The target is uS10, a protein of the small ribosomal subunit, here from a Verrucomicrobiota bacterium. The site of interest spans a helix, a neighboring stretch of strand and the adjoining loops, and it mixes hydrophobic, polar and positively charged side chains.

Target sequence: MENSNLSKLKNKIRIILRSYHYKNIIEAVNNIMSIAFKTGSVFKGPVPLPVIKKKFAVNRSPHSDKESMDIFEIRIYKRLLDIIQPSPSTVDELKKLNLSSGVDINIII

The binder is an antibody Fv with a heavy (VH) and a light (VL) variable domain.

Starting design: VH: EVQLVQSGAEVKKPGESLNISCKASGYSFTLPLIAWVRQLPGKGLEWMGIIHLDDSTTRYSPSFQGQVTISADKSISTAYLQWRSLKASDSAVYYCARIEVPYAGLGLWGRGTLVTVSS VL: QSVLTQPPSVSGAPGQRVTISCAGSSSNIGAGFSVYWYQQLPGTAPKLLIYGNNRRPSGVPDRFSGSKSGTSASLAITGLQAEDEADYYCQSWDGSRKTYGVFGTGTKVTVL

A model of the two together, with the target as the first chain:
């Protein structure tokens, strides 16, 4: 299936990254940019997509009043990048990419 | 603080060799791609080439292929621009610049190295 | 080798809008590569002004805007100010061979 997608490869591959950790998403972008460069491609982006912020209120203690609640925020970082004029080796190297550190990757060919 | 520190100005004669340097320092999560850019006196910017510091993968603009050598020493995070035999037409300011991950563009620039080649 | 073509100069009075064109080809801008813009103040190193065709790094005023269409790109400066007097360069990638960077010819902006 992926080989037939390679034979229909257009002039870009789209990659969408999501992570709760800014540091980890920047590392992921760096790894993908390095793969593109090493395989003879360049990329469009990275485009920082809107950060998704979620806020939660939590009581500090069992006897706390309303004024002692803590506000916690979770941020979801997103990046969009396209690899321009990808080669079959670009796709092969992307398949080998292991993004462990809580980074979600979606590759659209 | 992230910086690109370029070697100092050079005064040379035609036929001499030259090696100028660009040392990258700062945060370790930056993309290790360093470009060299020439600016002839009173002229615009010219892309010479770009190198990946970790493995020395290098791409030259066609006009500069075979005219200069771009190299790196990853142990000291340094890129080099080298001539075997300088010409008077090589007199220029030479900038190094680094691809910045958030932008994928040359977001960090050295101050430039002035090279003067005259008899 | 490819080059991106810019007008040599443009000028405007304070408060006016100026635009700088950047003409490329099918092997660079037309191939879908991003366009970047750099500002070079007199006697200084260039500074990244626009990335990703139309995005601004932190600290760049919103009176600077970029666009891309077909094989060409454009930088607009609205509300022109004296400190905008500088040289401006577009930049992209060319993929006709191994991919390499390519600058525009440069445009001097003069504030009247």
């Amino acid at each position: 299936m992926e080989n037939s997608n390679l034979s229909k490869l257009k002039n870009k591959i789209r990659i969408i990254l999501r992570s709760y950790h800014y540091k980890n998403i920047i590392e992921a972008v760096n790894n993908i940019m390095s793969i593109a460069f090493k395989t003879g491609s360049v990329f469009k982006g990275p485009v920082p997509l809107p950060v998704i912020k979620k806020k939660f209120a939590v009581n500090r203690s069992p006897h706390s009043d309303k004024e002692s609640m803590d506000i916690f925020e979770i941020r979801i970082y997103k990046r969009l990048l396209d690899i321009i004029q990808p080669s079959p080796s670009t796709v092969d190297e992307l398949k080998k990419l292991n993004l462990s550190s809580g980074v979600d990757i979606n590759i659209i060919i | 603080e992230v910086q690109l520190v370029q070697s100092g100005a050079e005064v040379k004669k035609p036929g001499e060799s030259l090696n100028i340097s660009c040392k990258a320092s700062g945060y370790s999560f930056t993309l290790p791609l360093i470009a060299w850019v020439r600016q002839l006196p009173g002229k615009g910017l010219e892309w010479m080439g770009i190198i990946h510091l970790d493995d020395s993968t290098t791409r030259y603009s066609p006009s500069f292929q075979g005219q200069v050598t771009i190299s790196a020493d990853k142990s000291i995070s340094t890129a080099y621009l080298q001539w075997r035999s300088l010409k008077a037409s090589d007199s220029a300011v030479y900038y190094c610049a680094r691809i910045e991950v958030p932008y994928a563009g040359l977001g960090l620039w050295g101050r430039g190295t002035l090279v003067t080649v005259s008899s | 080798q490819s080059v991106l073509t810019q007008p040599p100069s443009v000028s405007g009075a304070p408060g006016q809008r100026v635009t700088i064109s950047c003409a490329g080809s099918s092997s660079n801008i037309g191939a879908g590569f991003s366009v970047y813009w750099y500002q070079q103040l007199p006697g200084t190193a260039p500074k990244l002004l626009i990335y990703g065709n139309n995005r601004r790094p932190s600290g760049v005023p919103d009176r600077f805007s970029g666009s891309k269409s077909g094989t060409s790109a454009s930088l607009a400066i609205t509300g022109l100010q004296a400190e905008d007097e500088a040289d401006y360069y577009c930049q992209s990638w060319d993929g006709s061979r191994k991919t390499y960077g390519v600058f525009g010819t440069g445009t001097k902006v003069t504030v009247l």

Residues are numbered sequentially along each chain, and those of the antibody are labeled VH or VL. All structures and binding changes described here come from computational prediction, and none has been measured. Each variant is built on the best design so far and compared with it.

## Variant 1: VH 59 and VL 95

The changes are VH Arg59→Ser + VL Gly95→Gln, in CDR-H2 and CDR-L3. The starting design has no reliable placement on the target, so neither original residue has a known partner.

The pair is predicted to be harmful and is dropped. The variant also lacks a dependable pose, leaving no contacts to explain the result.

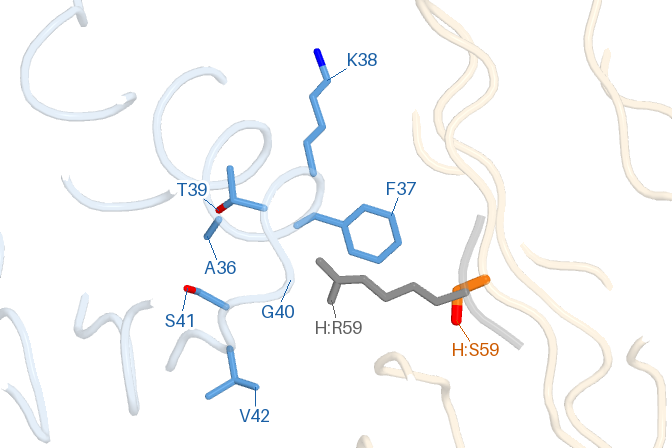
VH Arg59→Ser is shown with target residues Ala36 to Val42, with the old side chain in gray, the new one in orange and the target's residues in blue. Each close-up shows one of several predicted models, with close polar atoms joined by dashes; the text counts only contacts that most of the models share.

## Variant 2: VH 29 and VL 36

VH Phe29→Leu + VL Tyr36→Ser replaces an aromatic residue in each of CDR-H1 and CDR-L1. Again, no contacts can be assigned to the originals.

The prediction is that this is harmful, and the starting design stays. The placement remains uncertain. Aromatic residues often support antibody loops from within, so losing that support is one possible cause.

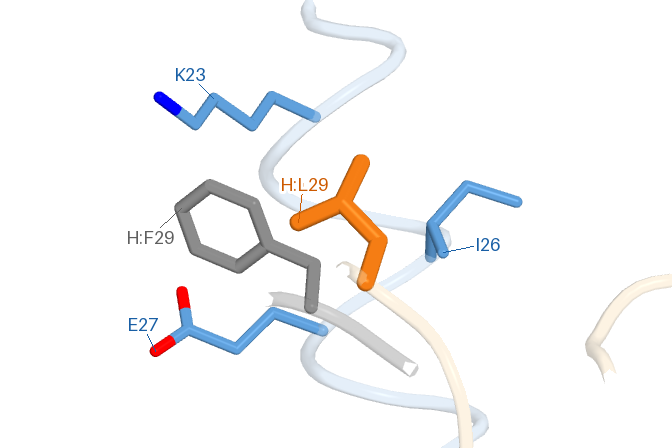
VH Phe29→Leu is shown with target Lys23, Ile26 and Glu27.

## Variant 3: VH 29 and VH 33

Both changes in VH Phe29→His + VH Leu33→Ile fall in CDR-H1, whose partners are still undefined. The first makes a ring more polar, and the second moves a branch closer to the backbone.

Together they are predicted to be harmful and are discarded. No trustworthy pose emerges. VH Phe29 has now been replaced in two unfavorable variants, though never on its own.

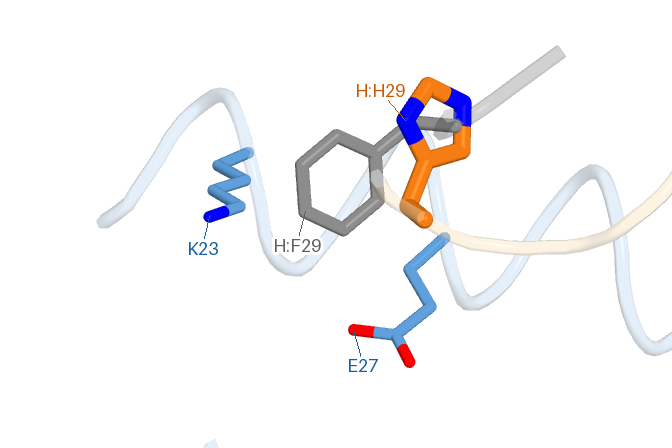
VH Phe29→His is shown with target Lys23 and Glu27.

## Variant 4: VH 103 and VH 104

VH Tyr103→Phe + VH Ala104→Val makes CDR-H3 more hydrophobic by removing a hydroxyl and adding two methyl groups. Neither old residue has an established contact.

This combination is also predicted to be harmful, so it is set aside. The added hydrophobicity does not settle the antibody on the target, and the uncertain structure offers no explanation.

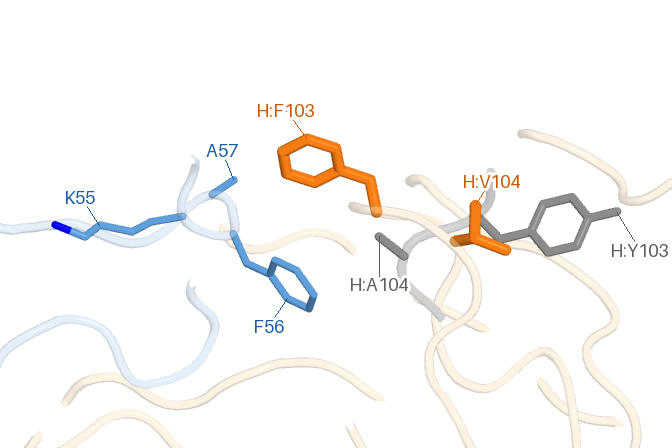
VH Tyr103→Phe + VH Ala104→Val is shown with target Lys55, Phe56 and Ala57, with the old binder laid onto the new pose.

## Variant 5: VH 32

The single change VH Pro32→Leu alters CDR-H1, where the proline has no identifiable target partner.

It is predicted to be helpful, and the variant becomes the best design so far. The antibody now takes a well-defined position, with VH Leu32 just grazing Asn30 and Ser34 on the target helix. So light a touch is unlikely to explain the gain. Proline restricts the backbone and lacks an amide hydrogen, so replacing it may allow the loop to fit the helix better.

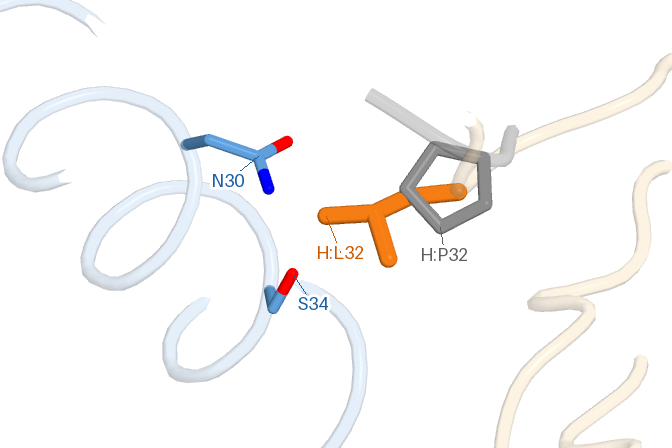
VH Pro32→Leu is shown with target Asn30 and Ser34.

## Variant 6: VH 104 and VL 34

Next comes VH Ala104→Ser + VL Ser34→Asp. The alanine, in CDR-H3, rests against target Phe43, while the serine, in CDR-L1, only brushes target Lys44 and Gly45.

The pair is predicted to be helpful, and both changes are carried forward. VH Ser104 keeps the Phe43 contact and adds a hydrogen bond to the backbone of target Gly45. VL Asp34 also bonds to that backbone and lies against target Lys44, whose positive charge should suit it. Because glycine leaves its backbone accessible, short polar side chains plausibly fit well here. The credit cannot be divided between the two changes.

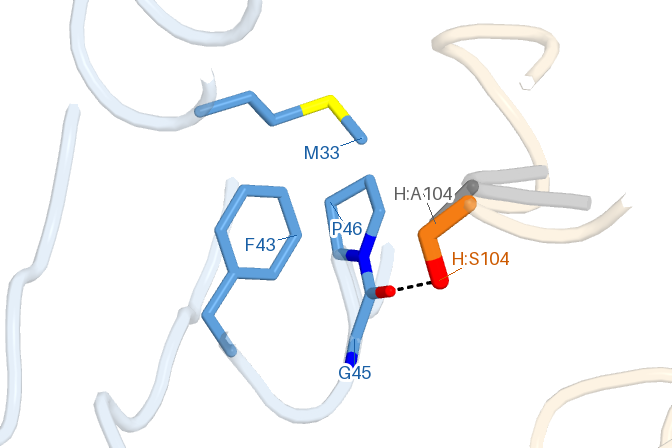
VH Ala104→Ser is shown with target Met33, Phe43, Gly45 and Pro46.

## Variant 7: VH 59 and VH 104

This variant carries VH Arg59→Gln + VH Ser104→Asn. The arginine lies against target Phe37 and Gly40 and hydrogen-bonds to the Phe37 backbone. The serine contacts target Phe43 and bonds to the Gly45 backbone.

The predicted effect is strongly harmful, and neither change is kept. The antibody no longer has a reliable pose. Glutamine may be too short to stand in for arginine, and asparagine too large for the serine's space, but the two effects cannot be separated.

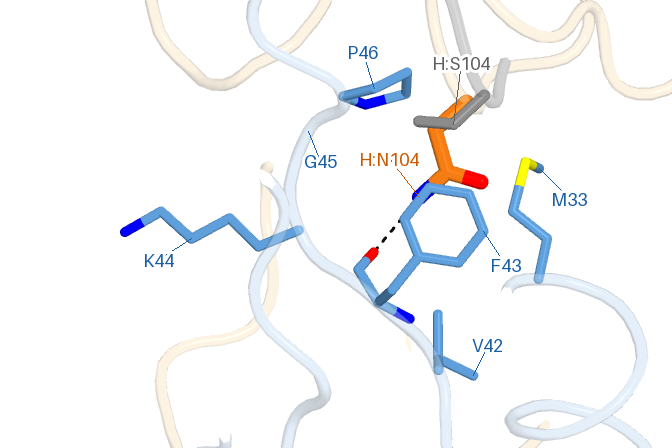
VH Ser104→Asn is shown with target Met33 and Val42 to Pro46.

## Variant 8: VL 95

VL Gly95→Gln now appears alone. The glycine, in CDR-L3, makes only a faint contact with target Gln85.

The change is predicted to be harmful, so glycine stays. VL Gln95 does pack against target Gln85 and hydrogen-bond to it, but VH His52 loses its packing on target Ser34, and VL Phe33 loses its packing on Gln85. The new side chain may shift the antibody or cost the loop a shape that glycine permits. An added hydrogen bond has to be weighed against what it disturbs.

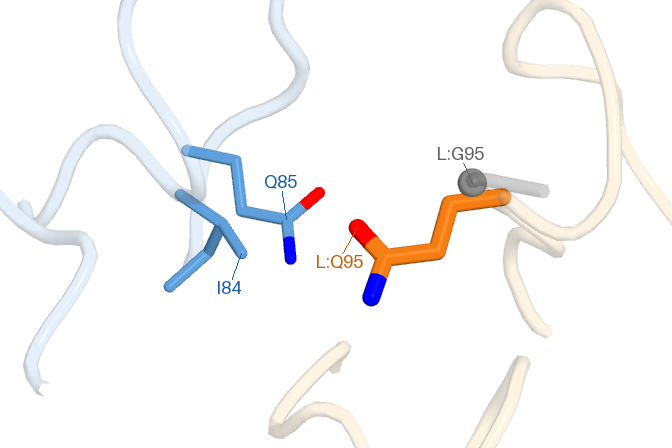
VL Gly95→Gln is shown with target Ile84 and Gln85.

## Variant 9: VH 52 and VL 34

In VH His52→Leu + VL Asp34→Tyr, both old residues make polar contacts. The histidine, in CDR-H2, hydrogen-bonds to target Ser34 and packs against Ser34 and Phe37. The aspartate touches target Lys44 and bonds to the Gly45 backbone.

These changes are predicted to be harmful and are not retained. VH Leu52 packs against target Phe37 and Lys38, and VL Tyr34 against Lys44, but both hydrogen bonds disappear, as does the contact of VH Val101 with target Asn30. VH Asp54 gains a salt bridge to target Lys38, and the framework residue VL Lys68 is no longer close to the like charge of Lys44. These gains apparently fail to repay the losses.

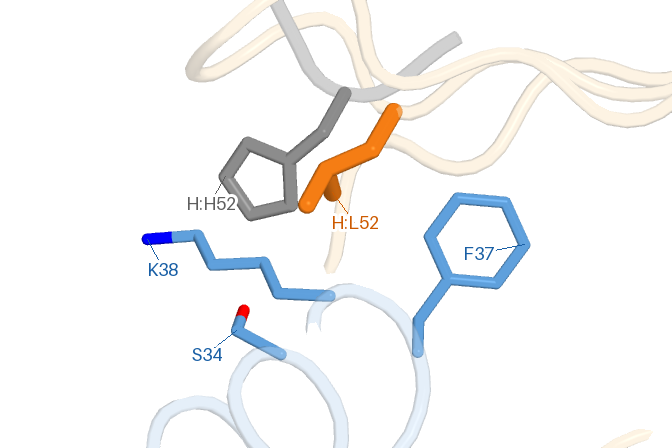
VH His52→Leu is shown with target Ser34, Phe37 and Lys38.

## Variant 10: VH 59 and VH 104

VH Arg59→Tyr + VH Ser104→Gln revisits two residues that bond to the target backbone, the arginine at Phe37 and the serine at Gly45.

The result is predicted to be very harmful, and the best design so far is unchanged. As in variant 7, the placement becomes uncertain. Both variants enlarge VH 104, which suggests limited room beside target Phe43, although both also remove the arginine.

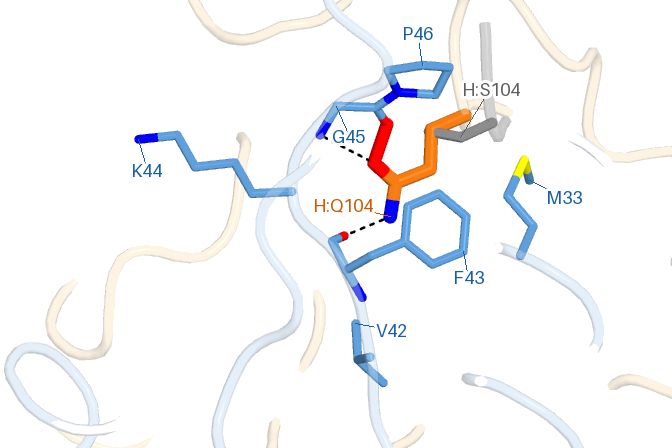
VH Ser104→Gln is shown with target Met33 and Val42 to Pro46.

## Variant 11: VH 59

VH Arg59→Tyr is tested by itself, replacing the side chain that spans target Phe37 and Gly40 and bonds to the Phe37 backbone.

Alone it is predicted to be harmful, and arginine is retained. VH Tyr59 preserves the packing and hydrogen bond at Phe37 but loses the Gly40 contact. VL Phe33 also loses its packing on target Gln85, while VH Asp54 gains a salt bridge to target Lys38. A flexible, positive side chain may better suit the exposed carbonyls at the end of the helix. Since the pose survives here, VH Ser104→Gln probably contributes to the heavier loss in variant 10.

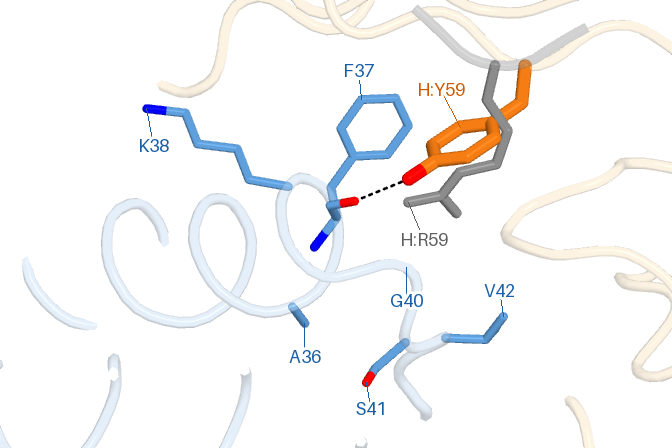
VH Arg59→Tyr is shown with target Ala36, Phe37, Lys38, Gly40, Ser41 and Val42.

## Variant 12: VH 55 and VL 34

VH Asp55→Asn + VL Asp34→Gly removes two negative charges. The first aspartate, in CDR-H2, lightly touches target Lys38. The second lies against target Lys44 and bonds to the Gly45 backbone.

The pair is predicted to be severely harmful and is rejected. No dependable pose remains. A reasonable inference is that this lysine-bearing surface favors acidic partners, and glycine also has no side chain with which to reach Gly45.

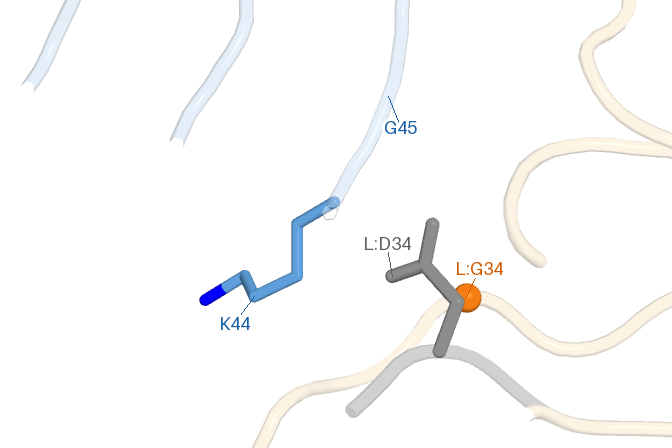
VL Asp34→Gly is shown with target Lys44 and Gly45.

## Variant 13: VH 103 and VL 96

The changes are VH Tyr103→Asn + VL Ser96→Ile. The tyrosine skims target Gly45 and Pro46, and the serine, in CDR-L3, has no consistent target contact.

This pair is predicted to be very helpful, giving a new best design so far. VH Asn103 only grazes Pro46, while VL Ile96 packs against target Gln85. Elsewhere, VH Arg59 gains a hydrogen bond to the backbone of target Lys38, VL Lys98 gains one to the backbone of target Gly40, and VL Tyr100 packs against target Val42. VL Phe33 gives up its packing on Gln85, and VL Thr99 its packing on Val42.

The interface seems to settle into a better fit. Removing a bulky, little-used ring and adding a hydrophobic contact could each promote this, and neither is tested alone.

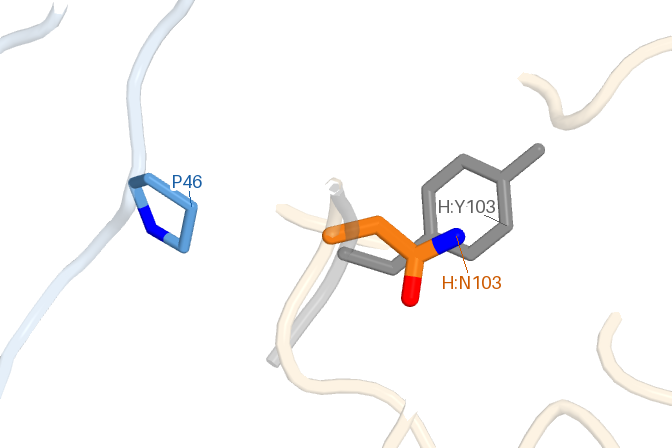
VH Tyr103→Asn is shown with target Pro46.

## Variant 14: VH 101 and VL 31

VH Val101→Ile + VL Ala31→Ile enlarges two hydrophobic residues. The valine, in CDR-H3, sits against target Ile26, Val29 and Asn30. The alanine, in CDR-L1, just reaches target Ile84.

The prediction is strongly harmful, and both changes are dropped. VH Ile101 has the same partners as the valine, and VL Ile31 makes no lasting contact. The three contacts that VH Arg59, VL Lys98 and VL Tyr100 gained in variant 13 vanish, while VL Thr99 returns to target Val42. The extra bulk may push the antibody out of its improved fit.

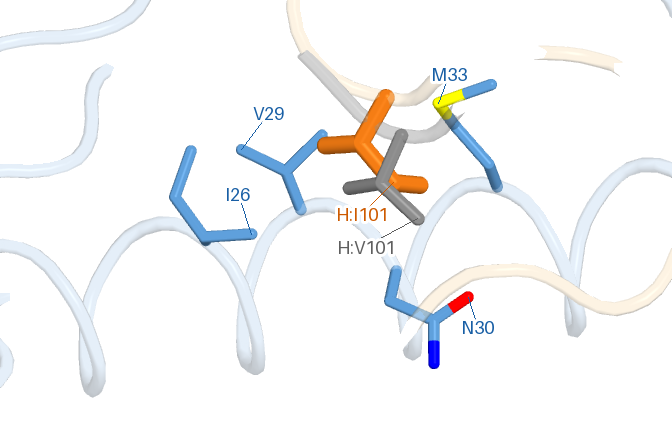
VH Val101→Ile is shown with target Ile26, Val29, Asn30 and Met33.

## Variant 15: VH 55 and VH 104

In VH Asp55→Leu + VH Ser104→Thr, the aspartate being replaced now packs against target Lys38. The serine still touches target Phe43 and bonds to the Gly45 backbone.

These changes are predicted to be very harmful and are not carried forward. VH Leu55 keeps the Lys38 contact without the complementary charge, and VH His52 loses its packing on that lysine. VH Thr104 touches target Met33, Phe43 and Pro46, but the Gly45 bond is gone. Its extra methyl may turn the hydroxyl away, and the wider packing seems a poor exchange for the lost polar interactions.

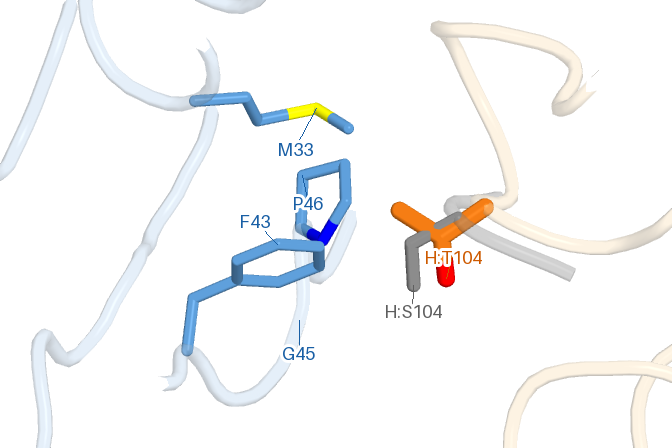
VH Ser104→Thr is shown with target Met33, Phe43, Gly45 and Pro46.

## Variant 16: VH 33 and VL 34

VH Leu33→Phe + VL Asp34→Glu keeps the chemical character of both residues while increasing their size. The leucine lies against target Phe37, and the aspartate bonds to the backbone of target Gly45.

The pair is predicted to be highly harmful and is discarded. The antibody again loses its defined position. The ring may crowd Phe37, or the longer acid may overshoot Gly45, but no contacts are available to decide.

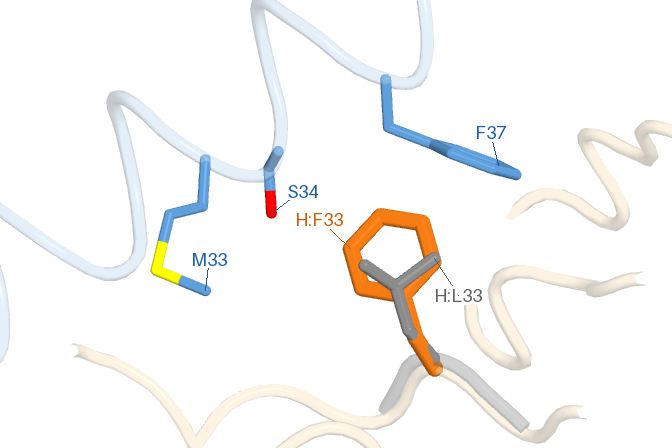
VH Leu33→Phe is shown with target Met33, Ser34 and Phe37, with the variant laid onto the earlier design's pose.

## The resulting design

The best design overall is variant 13, which carries VH Pro32→Leu + VH Tyr103→Asn + VH Ala104→Ser + VL Ser34→Asp + VL Ser96→Ile. It is predicted to bind far better than the starting design, with a confidently modelled interface.

Final design: VH: EVQLVQSGAEVKKPGESLNISCKASGYSFTLLLIAWVRQLPGKGLEWMGIIHLDDSTTRYSPSFQGQVTISADKSISTAYLQWRSLKASDSAVYYCARIEVPNSGLGLWGRGTLVTVSS VL: QSVLTQPPSVSGAPGQRVTISCAGSSSNIGAGFDVYWYQQLPGTAPKLLIYGNNRRPSGVPDRFSGSKSGTSASLAITGLQAEDEADYYCQSWDGIRKTYGVFGTGTKVTVL

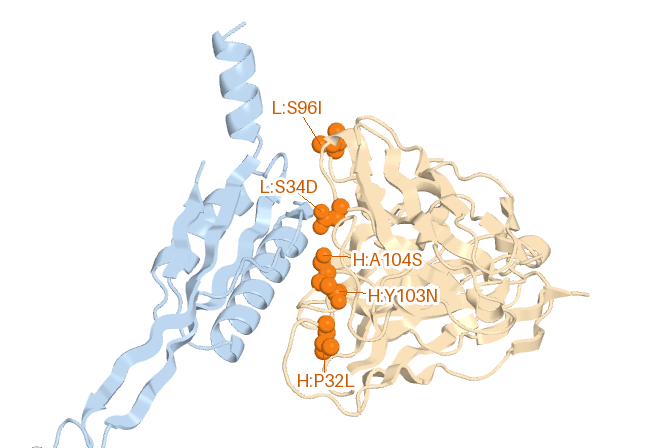
The whole final complex is shown with the target in pale blue, the binder in pale orange and the side chains that differ from the start as orange spheres.

## What the target asks of a binder

Along the target helix, the predictions favor close-fitting hydrophobic side chains supported by hydrogen bonds. VH Val101 covers Ile26, Val29 and Asn30, and VH Leu31 covers Asn30, Met33 and Ser34. Target Phe37 is surrounded by VH Leu33, Ile50, His52, Thr57 and Arg59. The histidine also bonds to target Ser34, and the arginine to the backbone of Phe37 and Lys38. Leucine is preferred to proline at VH 32, probably for the loop's sake.

Along the target's strand and loops, the predictions favor partners for exposed backbone: the small VH Ser104 and VL Asp34 at Gly45, and VL Lys98 and Tyr100 at Gly40. The aromatic VL Phe33, Trp93 and Tyr100 cover target Val42, VL Ile96 meets Gln85, and VL Arg55 meets Pro48. Aspartates at VH 55 and VL 34 appear to suit target Lys38 and Lys44, although VL Lys68 remains a like charge near the latter.

The predictions argue against enlarging VH 104 or VL 95, replacing VH Arg59, removing those two aspartates, and adding bulk where the fit is already close. Much of this evidence comes from paired changes, so it is firmest for VH 32, VH 59 and VL 95, which are each tested alone.